# Mutating an antibody Fv against partition protein C

The target is bacterial partition protein C, or possibly one domain of it. The site combines helical surfaces rich in basic and polar residues, glycine-containing loops, and a largely hydrophobic patch of strands.

Target sequence: MQNMTLKQLRTTHAVGGLVAAQIIGQGQSFVVTADARTGVRVVLVRNSDGQPRMFSDAETALKLLRNVGFVHVTAELSYWRPEQAEITNKRKAS

Starting Fv: VH: QVQLVQSGAEVKKPGASVKVSCKGSGYTFTSRLMHWVRQAPGQRLEWIGEINLGDDKTKYNQKFKGRVTLTVDISASTAYMELSSLRSEDTAVYYCARFGKTDSSGNPLHIWGQGTLVTVSS VL: DVVMTQSPLSLPVTPGEPASISCRSSQSLLDQLGINLLNWYLQKPGQSPQLLIYGGSNRLSGVPDRFSGSGSGTDFTLKISRVEAEDVGVYYCMQLLSDPSTFGQGTKVEIK

The two are predicted to dock like this:
Amino acid sequence: MQNMTLKQLRTTHAVGGLVAAQIIGQGQSFVVTADARTGVRVVLVRNSDGQPRMFSDAETALKLLRNVGFVHVTAELSYWRPEQAEITNKRKAS
Amino acid sequence: QVQLVQSGAEVKKPGASVKVSCKGSGYTFTSRLMHWVRQAPGQRLEWIGEINLGDDKTKYNQKFKGRVTLTVDISASTAYMELSSLRSEDTAVYYCARFGKTDSSGNPLHIWGQGTLVTVSS
Amino acid sequence: DVVMTQSPLSLPVTPGEPASISCRSSQSLLDQLGINLLNWYLQKPGQSPQLLIYGGSNRLSGVPDRFSGSGSGTDFTLKISRVEAEDVGVYYCMQLLSDPSTFGQGTKVEIK
Repeated sequence: MQNMTLKQLRTTHAVGGLVAAQIIGQGQSFVVTADARTGVRVVLVRNSDGQPRMFSDAETALKLLRNVGFVHVTAELSYWRPEQAEITNKRKAS
Repeated sequence: QVQLVQSGAEVKKPGASVKVSCKGSGYTFTSRLMHWVRQAPGQRLEWIGEINLGDDKTKYNQKFKGRVTLTVDISASTAYMELSSLRSEDTAVYYCARFGKTDSSGNPLHIWGQGTLVTVSS
Repeated sequence: DVVMTQSPLSLPVTPGEPASISCRSSQSLLDQLGINLLNWYLQKPGQSPQLLIYGGSNRLSGVPDRFSGSGSGTDFTLKISRVEAEDVGVYYCMQLLSDPSTFGQGTKVEIK
């Protein structure tokens, strides 16, 4: 799996190099991935430190992908743990 | 069907400014970058800059040295390019273009406006 | 800036004959994913540019099979296997690797 900044994601998409995009739940967050026409899967990383960019909600991740130009996105929810966020919210609201 | 419709031809004197509009149709106007490109008579295409329609961030070709300003009015689905301190060398056809969108078959859609002729003459 | 150099700049061709256009970049356009950040456009007389080939070799849907793109890295070729009258115009390569995006000089294809 290769790393890709937002600039690289935009540029590669602009030349038709990305054929699919995903948001993947991991704990209370999502990461963004895409599939290159060459078969390589990439993960969106922060330019500042090269670590995967974590999204606390799916809407923000989807808005980013739509802004790049994707109109079809797959959500993978197997490891998404929204109940941890719900537990935290209940403790704060008490 | 997405289309880009630009404002009409303009004739300007040196030192004036011009503002070219580019009206998009379709629901996804804010989902991509809008690029601006020009072509002077007999010359190659030249990239002017881009604006991110989702957050208004811009990048400019340094050749224009702060003479160009790109803006967007989301509610009107319209992008604007303003070029100031016009010279005769700025006589060109100016295009707006959207790159990078894919269709349902995975092919990129590249949409160009029809072009706006700006003539700068004394 | 990445410099894009096309040859020839003028290409008169007899209808039905092949045409070949070269585009060379001052640096490799191949990214870490194996994608070439290079597009080919045709600008027909009096029209705005239209995309023909994306990513160096991928033909846009609706573009005839007689158009093909090849090459990688710094050297790219657009071929028209049998030129037709509707193919006249100026062909441009464009790099998307770095800002500012830059175009080749154009290759004017015309019927002789």

All structures and outcomes here are computed, with no measured affinities behind them. Numbering is sequential along each chain, and antibody residues are marked heavy or light.

In the starting model, the light chain surrounds target Val15 and reaches the strands with CDR-L1, while the heavy chain meets target His13, Arg66 and Asn67. Each trial is compared with the parent, meaning the best design so far.

## Trial 1: heavy R32S + light Y54H

Heavy R32S + light Y54H is predicted to improve binding, and both mutations are carried forward. Heavy Ser32, like the arginine before it, only grazes target Asn67, but brings no positive charge to this basic site. In the framework, light His54 trades the tyrosine's hydrogen bond to target Arg37 for one to the Val15 backbone. Elsewhere, heavy Leu33 settles against target Arg10 and heavy Thr102 bonds to the target Gly69 backbone. Either mutation could be responsible.

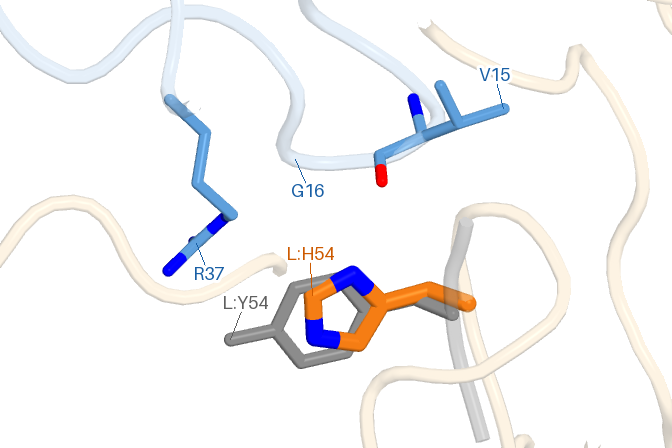
Light Y54H beside target Val15, Gly16 and Arg37, with the old side chain gray, the new one orange and target residues blue. These views use one predicted model apiece and draw its polar contacts as dashes; some don't hold up in repeat predictions, and the text doesn't count them.

## Trial 2: heavy N52D + G54F

Heavy N52D + G54F scores about level with the parent, which stays. In CDR-H2, heavy Asp52 forms a salt bridge with target Arg10 in place of the asparagine's hydrogen bond to target Asn67, possibly an even trade. Heavy Phe54, despite its ring, only brushes target Asn67, as the glycine does.

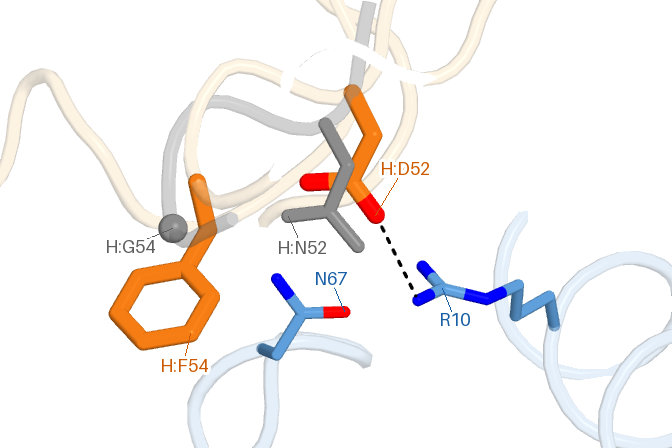
Heavy N52D + G54F with target Arg10 and Asn67.

## Trial 3: heavy G54F

On its own, heavy G54F is predicted to impair binding severely and is dropped. The variant cannot be placed reliably on the target. The loop may prefer glycine's flexibility, but the same phenylalanine is tolerated alongside heavy Asp52, so any penalty seems to depend on context.

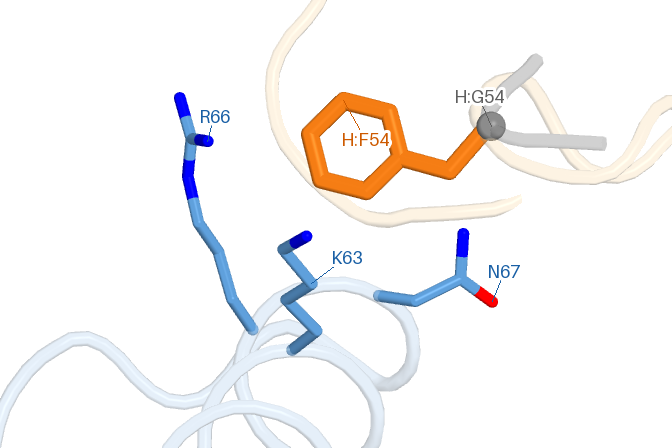
Heavy G54F overlaid on the parent's pose, near target Lys63, Arg66 and Asn67.

## Trial 4: light D31E + G34Y

Light D31E + G34Y scores far below the parent. In the parent's CDR-L1, light Asp31 hydrogen-bonds to target Thr12 and light Gly34 lies just within reach of target Thr38. The variant yields no dependable complex. A longer acid or a bulky ring could distort this loop, though the pair leaves open which matters.

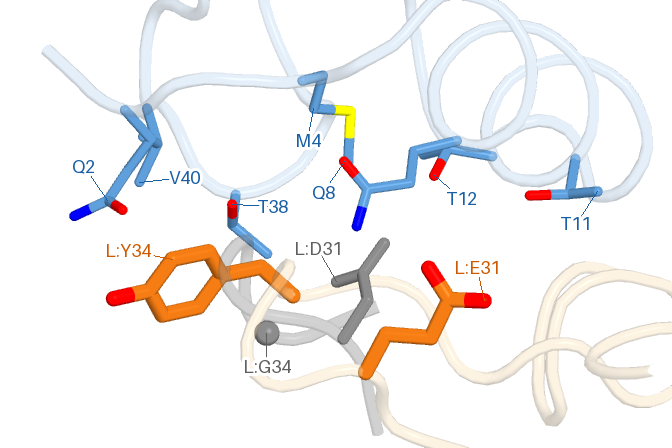
Light D31E + G34Y overlaid on the parent's pose, near target Thr11, Thr12 and Thr38.

## Trial 5: heavy N52D

Heavy N52D alone leaves predicted binding essentially unchanged and is not kept. The aspartate retains the hydrogen bond to target Asn67 and adds a salt bridge with target Arg10. The charges are complementary, but the cost of stripping water from them may cancel the benefit.

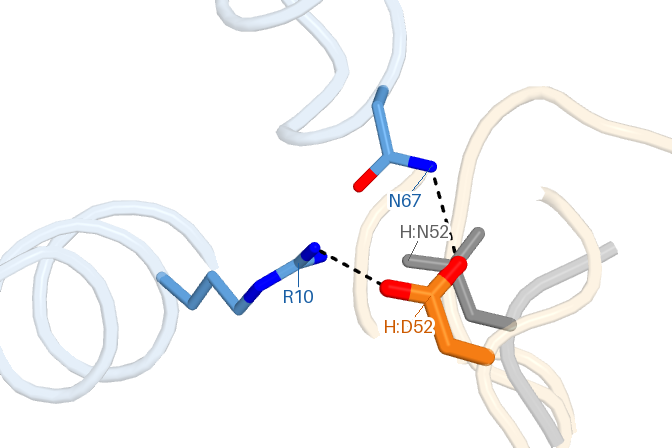
Heavy N52D with target Arg10 and Asn67.

## Trial 6: light L33N + G55L

Light L33N + G55L is expected to reduce affinity sharply. In the parent, light Leu33 lies across target Gln2, Met4, Ala36, Val40 and Val42, while light Gly55 in CDR-L2 skims target Val15. No trustworthy binding geometry emerges for the variant. Polar asparagine probably suits the greasy patch poorly, and leucine may not fit in the glycine's space, but neither is tested alone.

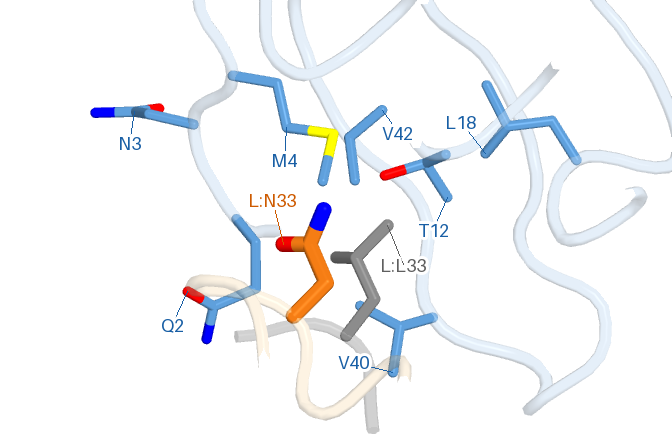
Light L33N overlaid on the parent's pose, near target Gln2, Met4, Val40 and Val42.

## Trial 7: heavy S31R + light N39E

With heavy S31R + light N39E, the design scores below the parent. Heavy Arg31 replaces a loosely contacting serine and puts a positive charge near target Arg66. Light Glu39 presses closer to target Val15 than the asparagine does, bringing a charge to a nonpolar side chain. Both repulsion and charge burial are plausible costs.

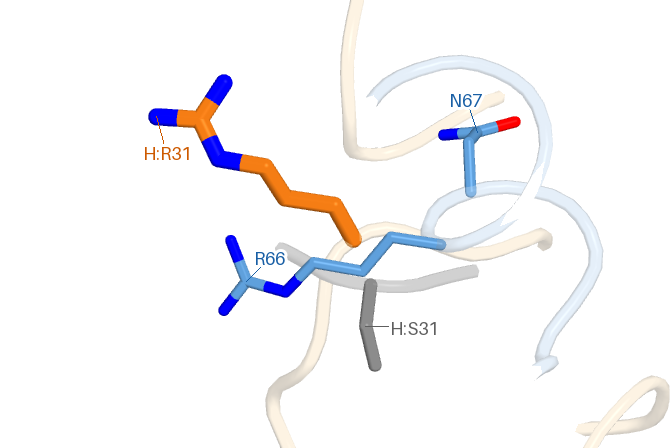
Heavy S31R with target Arg66 and Asn67.

## Trial 8: light L37F + D99S

Light L37F + D99S is predicted to impair binding. Light Ser99 in CDR-L3 loses the aspartate's salt bridge with target Lys7, and the antibody binds in a different pose. Whereas light Leu37 rests on target Thr11 and Val15, the phenylalanine meets target Gly17, Arg37 and Thr38. The salt bridge may help hold the original orientation, although the ring could also drive the shift.

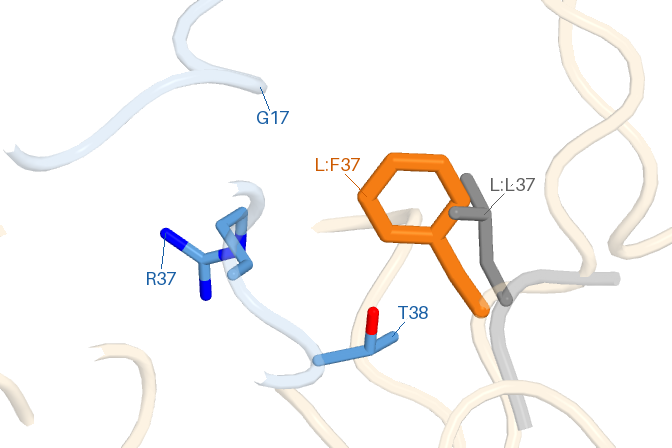
Light L37F with target Gly17, Arg37 and Thr38, with the parent overlaid on the new pose.

## Trial 9: heavy G100M

Heavy G100M makes little difference to expected affinity, so the parent stays. Heavy Gly100 in CDR-H3 has a backbone hydrogen bond to target His13, whereas methionine finds no lasting partner. Heavy Thr102 also loses its contacts. A new backbone bond between heavy Ser32 and target Asn67 may compensate.

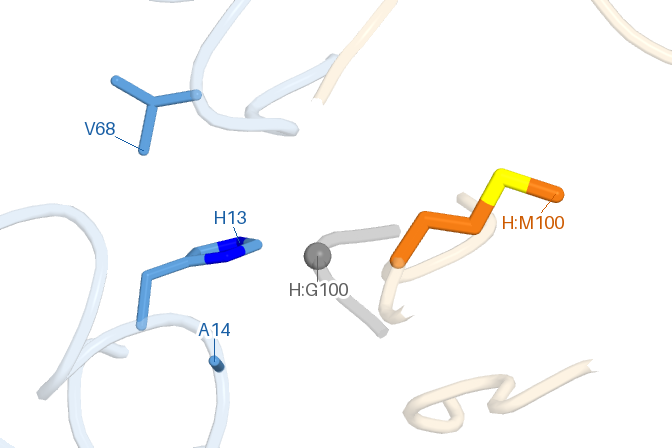
Heavy G100M with target His13, Ala14 and Val68.

## Trial 10: light I35R

Light I35R is expected to reduce affinity greatly. Light Ile35 sits against target Thr12 and Gly17, and with arginine there the complex cannot be modelled with confidence. This single mutation suggests that the spot, close to the target backbone, has little tolerance for a long, charged side chain.

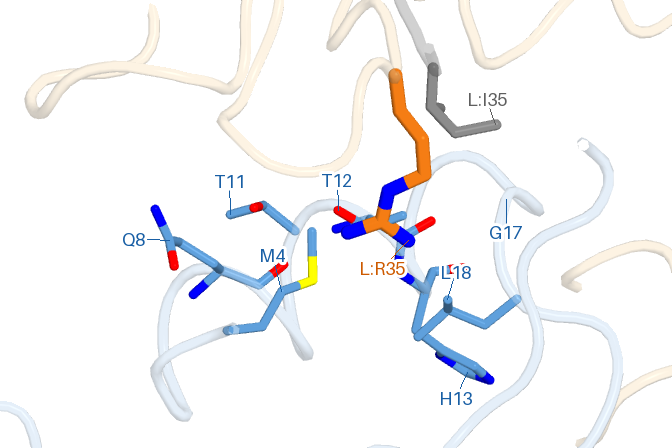
Light I35R overlaid on the parent's pose, near target Thr12, Gly17 and Leu18.

## Trial 11: heavy K101L + light L37A

Heavy K101L + light L37A scores about the same as the parent and is not adopted. Heavy position 101 stays at the fringe of target His13. Light Ala37 gives up the leucine's contact with target Thr11 and scarcely reaches Val15. New hydrogen bonds, including one from heavy Thr30 to target Arg66, may offset the lost packing.

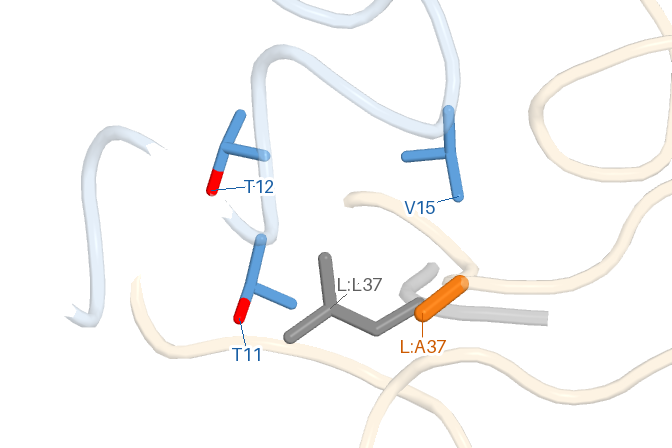
Light L37A with target Thr11, Thr12 and Val15.

## Trial 12: heavy S32K + light L96A

Heavy S32K + light L96A is predicted to impair binding heavily. In the parent, heavy Ser32 is marginally in contact with target Asn67 and light Leu96 leans on target Val15. The variant has no reliable pose. Lysine returns positive charge to CDR-H1 and alanine removes hydrophobic surface, so either could hurt.

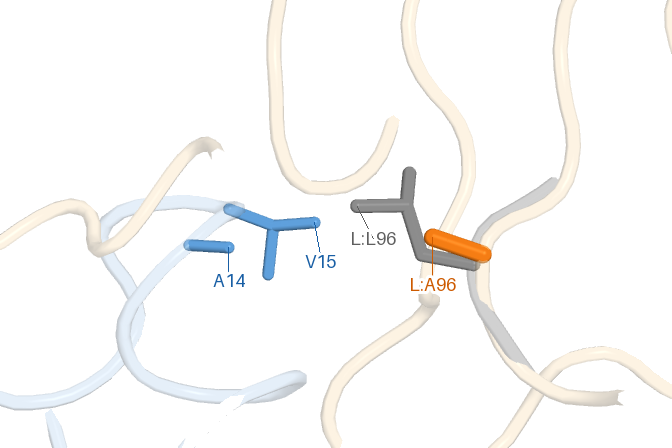
Light L96A overlaid on the parent's pose, beside target Ala14 and Val15.

## Trial 13: heavy L33E + light I35L

The pair heavy L33E + light I35L scores below the parent. Heavy Glu33 keeps the leucine's contact with target Arg10 and adds a salt bridge. Light Leu35 touches target Gly17 and Thr38 instead of Thr12 and Gly17, and light Asp31 loses its bond to target Thr12. Altered branching may unsettle CDR-L1, or the glutamate may cost more to desolvate than it returns.

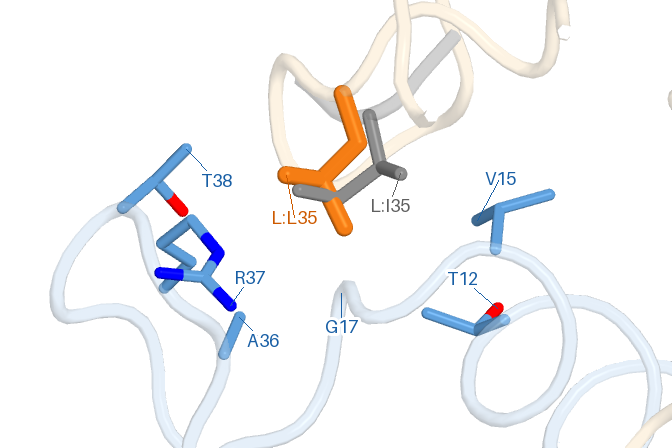
Light I35L with target Thr12, Gly17 and Thr38.

## Trial 14: heavy G100L

Predicted binding holds steady with heavy G100L, and the parent is retained. The leucine loses the glycine's backbone bond to target His13 and only brushes that residue, while heavy Thr102 again loses its contacts. As with methionine, bulk is tolerated without benefit. The contacts do not explain why these losses cost so little.

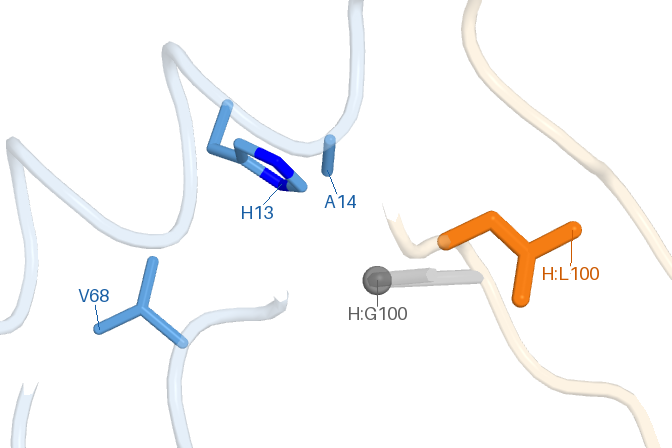
Heavy G100L with target His13, Ala14 and Val68.

## Trial 15: heavy T102K + light N58I

Heavy T102K + light N58I is expected to reduce affinity. Heavy Lys102 stays against target His13 but bonds to the target backbone at Leu18 rather than Gly69, and heavy Leu33 loses contact with target Arg10. Light position 58 remains at the edge of target Arg37. Extra positive charge may be unwelcome, though the lysine's effect is not isolated.

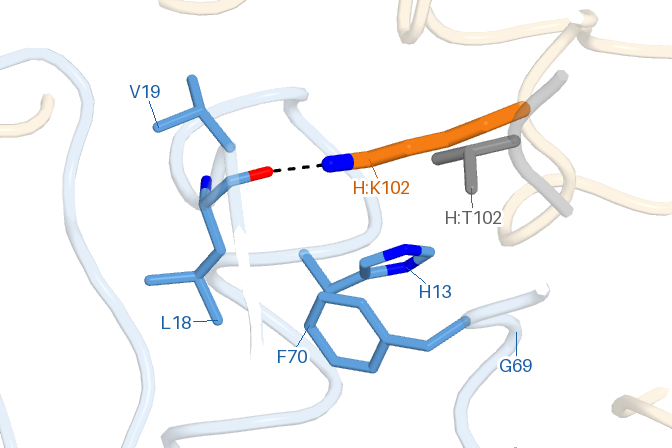
Heavy T102K with target His13, Leu18 and Gly69.

## Trial 16: light N39I

Light N39I is predicted to improve binding, and this variant becomes the parent. Light Asn39 hardly reaches target Ala14 and Val15, whereas isoleucine fits against Val15. Glutamate also makes that contact in trial 7, in a pair that fares worse, so the gain probably comes from matching a nonpolar surface with a nonpolar side chain. It comes despite heavy Thr102 losing its bond to target Gly69.

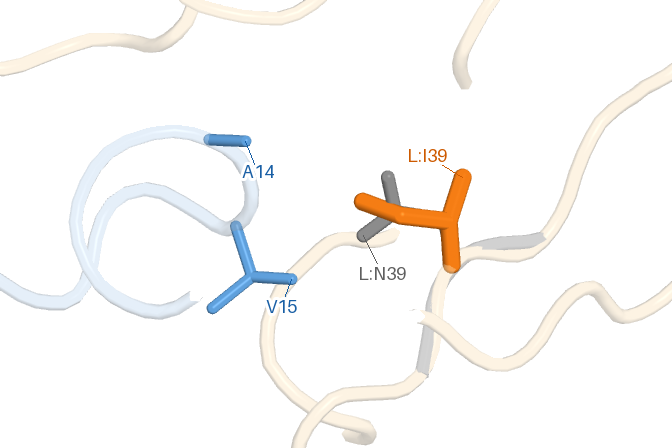
Light N39I with target Ala14 and Val15.

## Trial 17: heavy N52D + light L37F

Heavy N52D + light L37F is expected to enhance affinity, and both mutations are kept. Heavy Asp52 adds the salt bridge with target Arg10 while preserving the bond to Asn67. Light Phe37 extends the leucine's coverage of target Thr12 and Val15 to Thr11, although light Asp31 and Gln32 lose hydrogen bonds.

On the previous parent, heavy N52D is neutral alone and light L37F belongs to an unfavorable pair. Here light Asp99 is intact and light Ile39 is present, which may let the ring sit productively. The credit cannot be divided between the mutations.

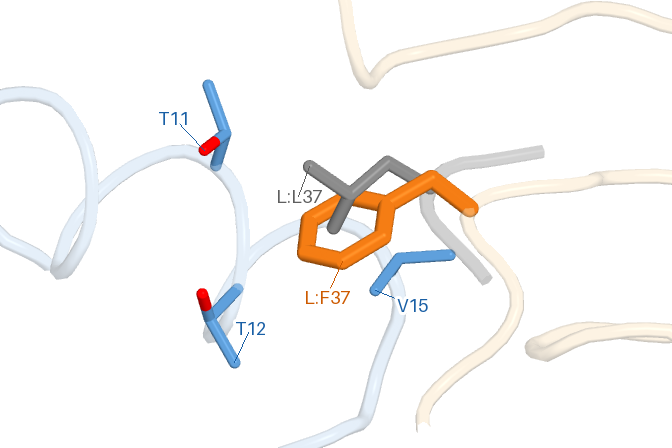
Light L37F with target Thr11, Thr12 and Val15.

## The resulting design

The best design comes from trial 17 and scores far above the start. It carries heavy R32S + N52D and light L37F + N39I + Y54H.

Final Fv: VH: QVQLVQSGAEVKKPGASVKVSCKGSGYTFTSSLMHWVRQAPGQRLEWIGEIDLGDDKTKYNQKFKGRVTLTVDISASTAYMELSSLRSEDTAVYYCARFGKTDSSGNPLHIWGQGTLVTVSS VL: DVVMTQSPLSLPVTPGEPASISCRSSQSLLDQLGINFLIWYLQKPGQSPQLLIHGGSNRLSGVPDRFSGSGSGTDFTLKISRVEAEDVGVYYCMQLLSDPSTFGQGTKVEIK

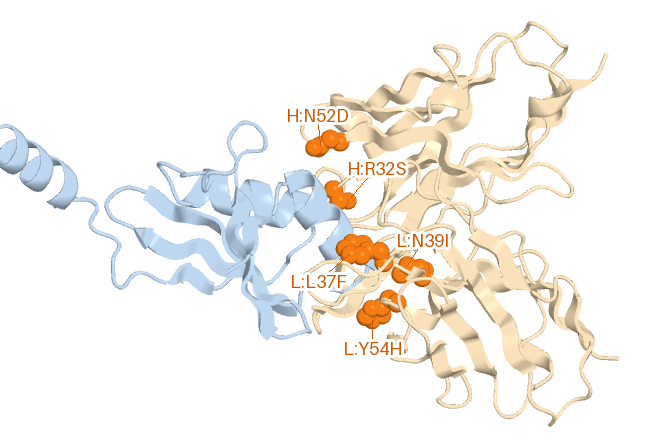
The whole final complex, with the target pale blue, the binder pale orange and side chains that differ from the start as orange spheres.

## What this target wants from a binder

The predictions favor a hydrophobic enclosure for target Val15, supplied by light Phe37, Ile39 and Leu96, with the clearest evidence for the isoleucine. Light His54 adds a hydrogen bond to that valine's backbone. They also favor keeping aliphatic side chains in CDR-L1: light Leu33 on target Met4, Val40 and Val42, and light Ile35 against target Gly17.

Around this core, the best model pairs light Asp99 with target Lys7 and heavy Asp52 with target Arg10, though an added salt bridge alone brings no predicted gain. Uncharged residues fill out the heavy side, with small serines at heavy 31 and 32, heavy Leu33 against target Arg10, and heavy Thr102 against target His13.

The predictions argue most directly against arginine at light 35, and against phenylalanine at heavy 54 without heavy Asp52. Paired mutations suggest, less firmly, avoiding positive charge at heavy 31, 32 and 102, polar or charged replacements at light 33 and 39, a smaller side chain at light 96, and bulk in place of light Gly34 or Gly55.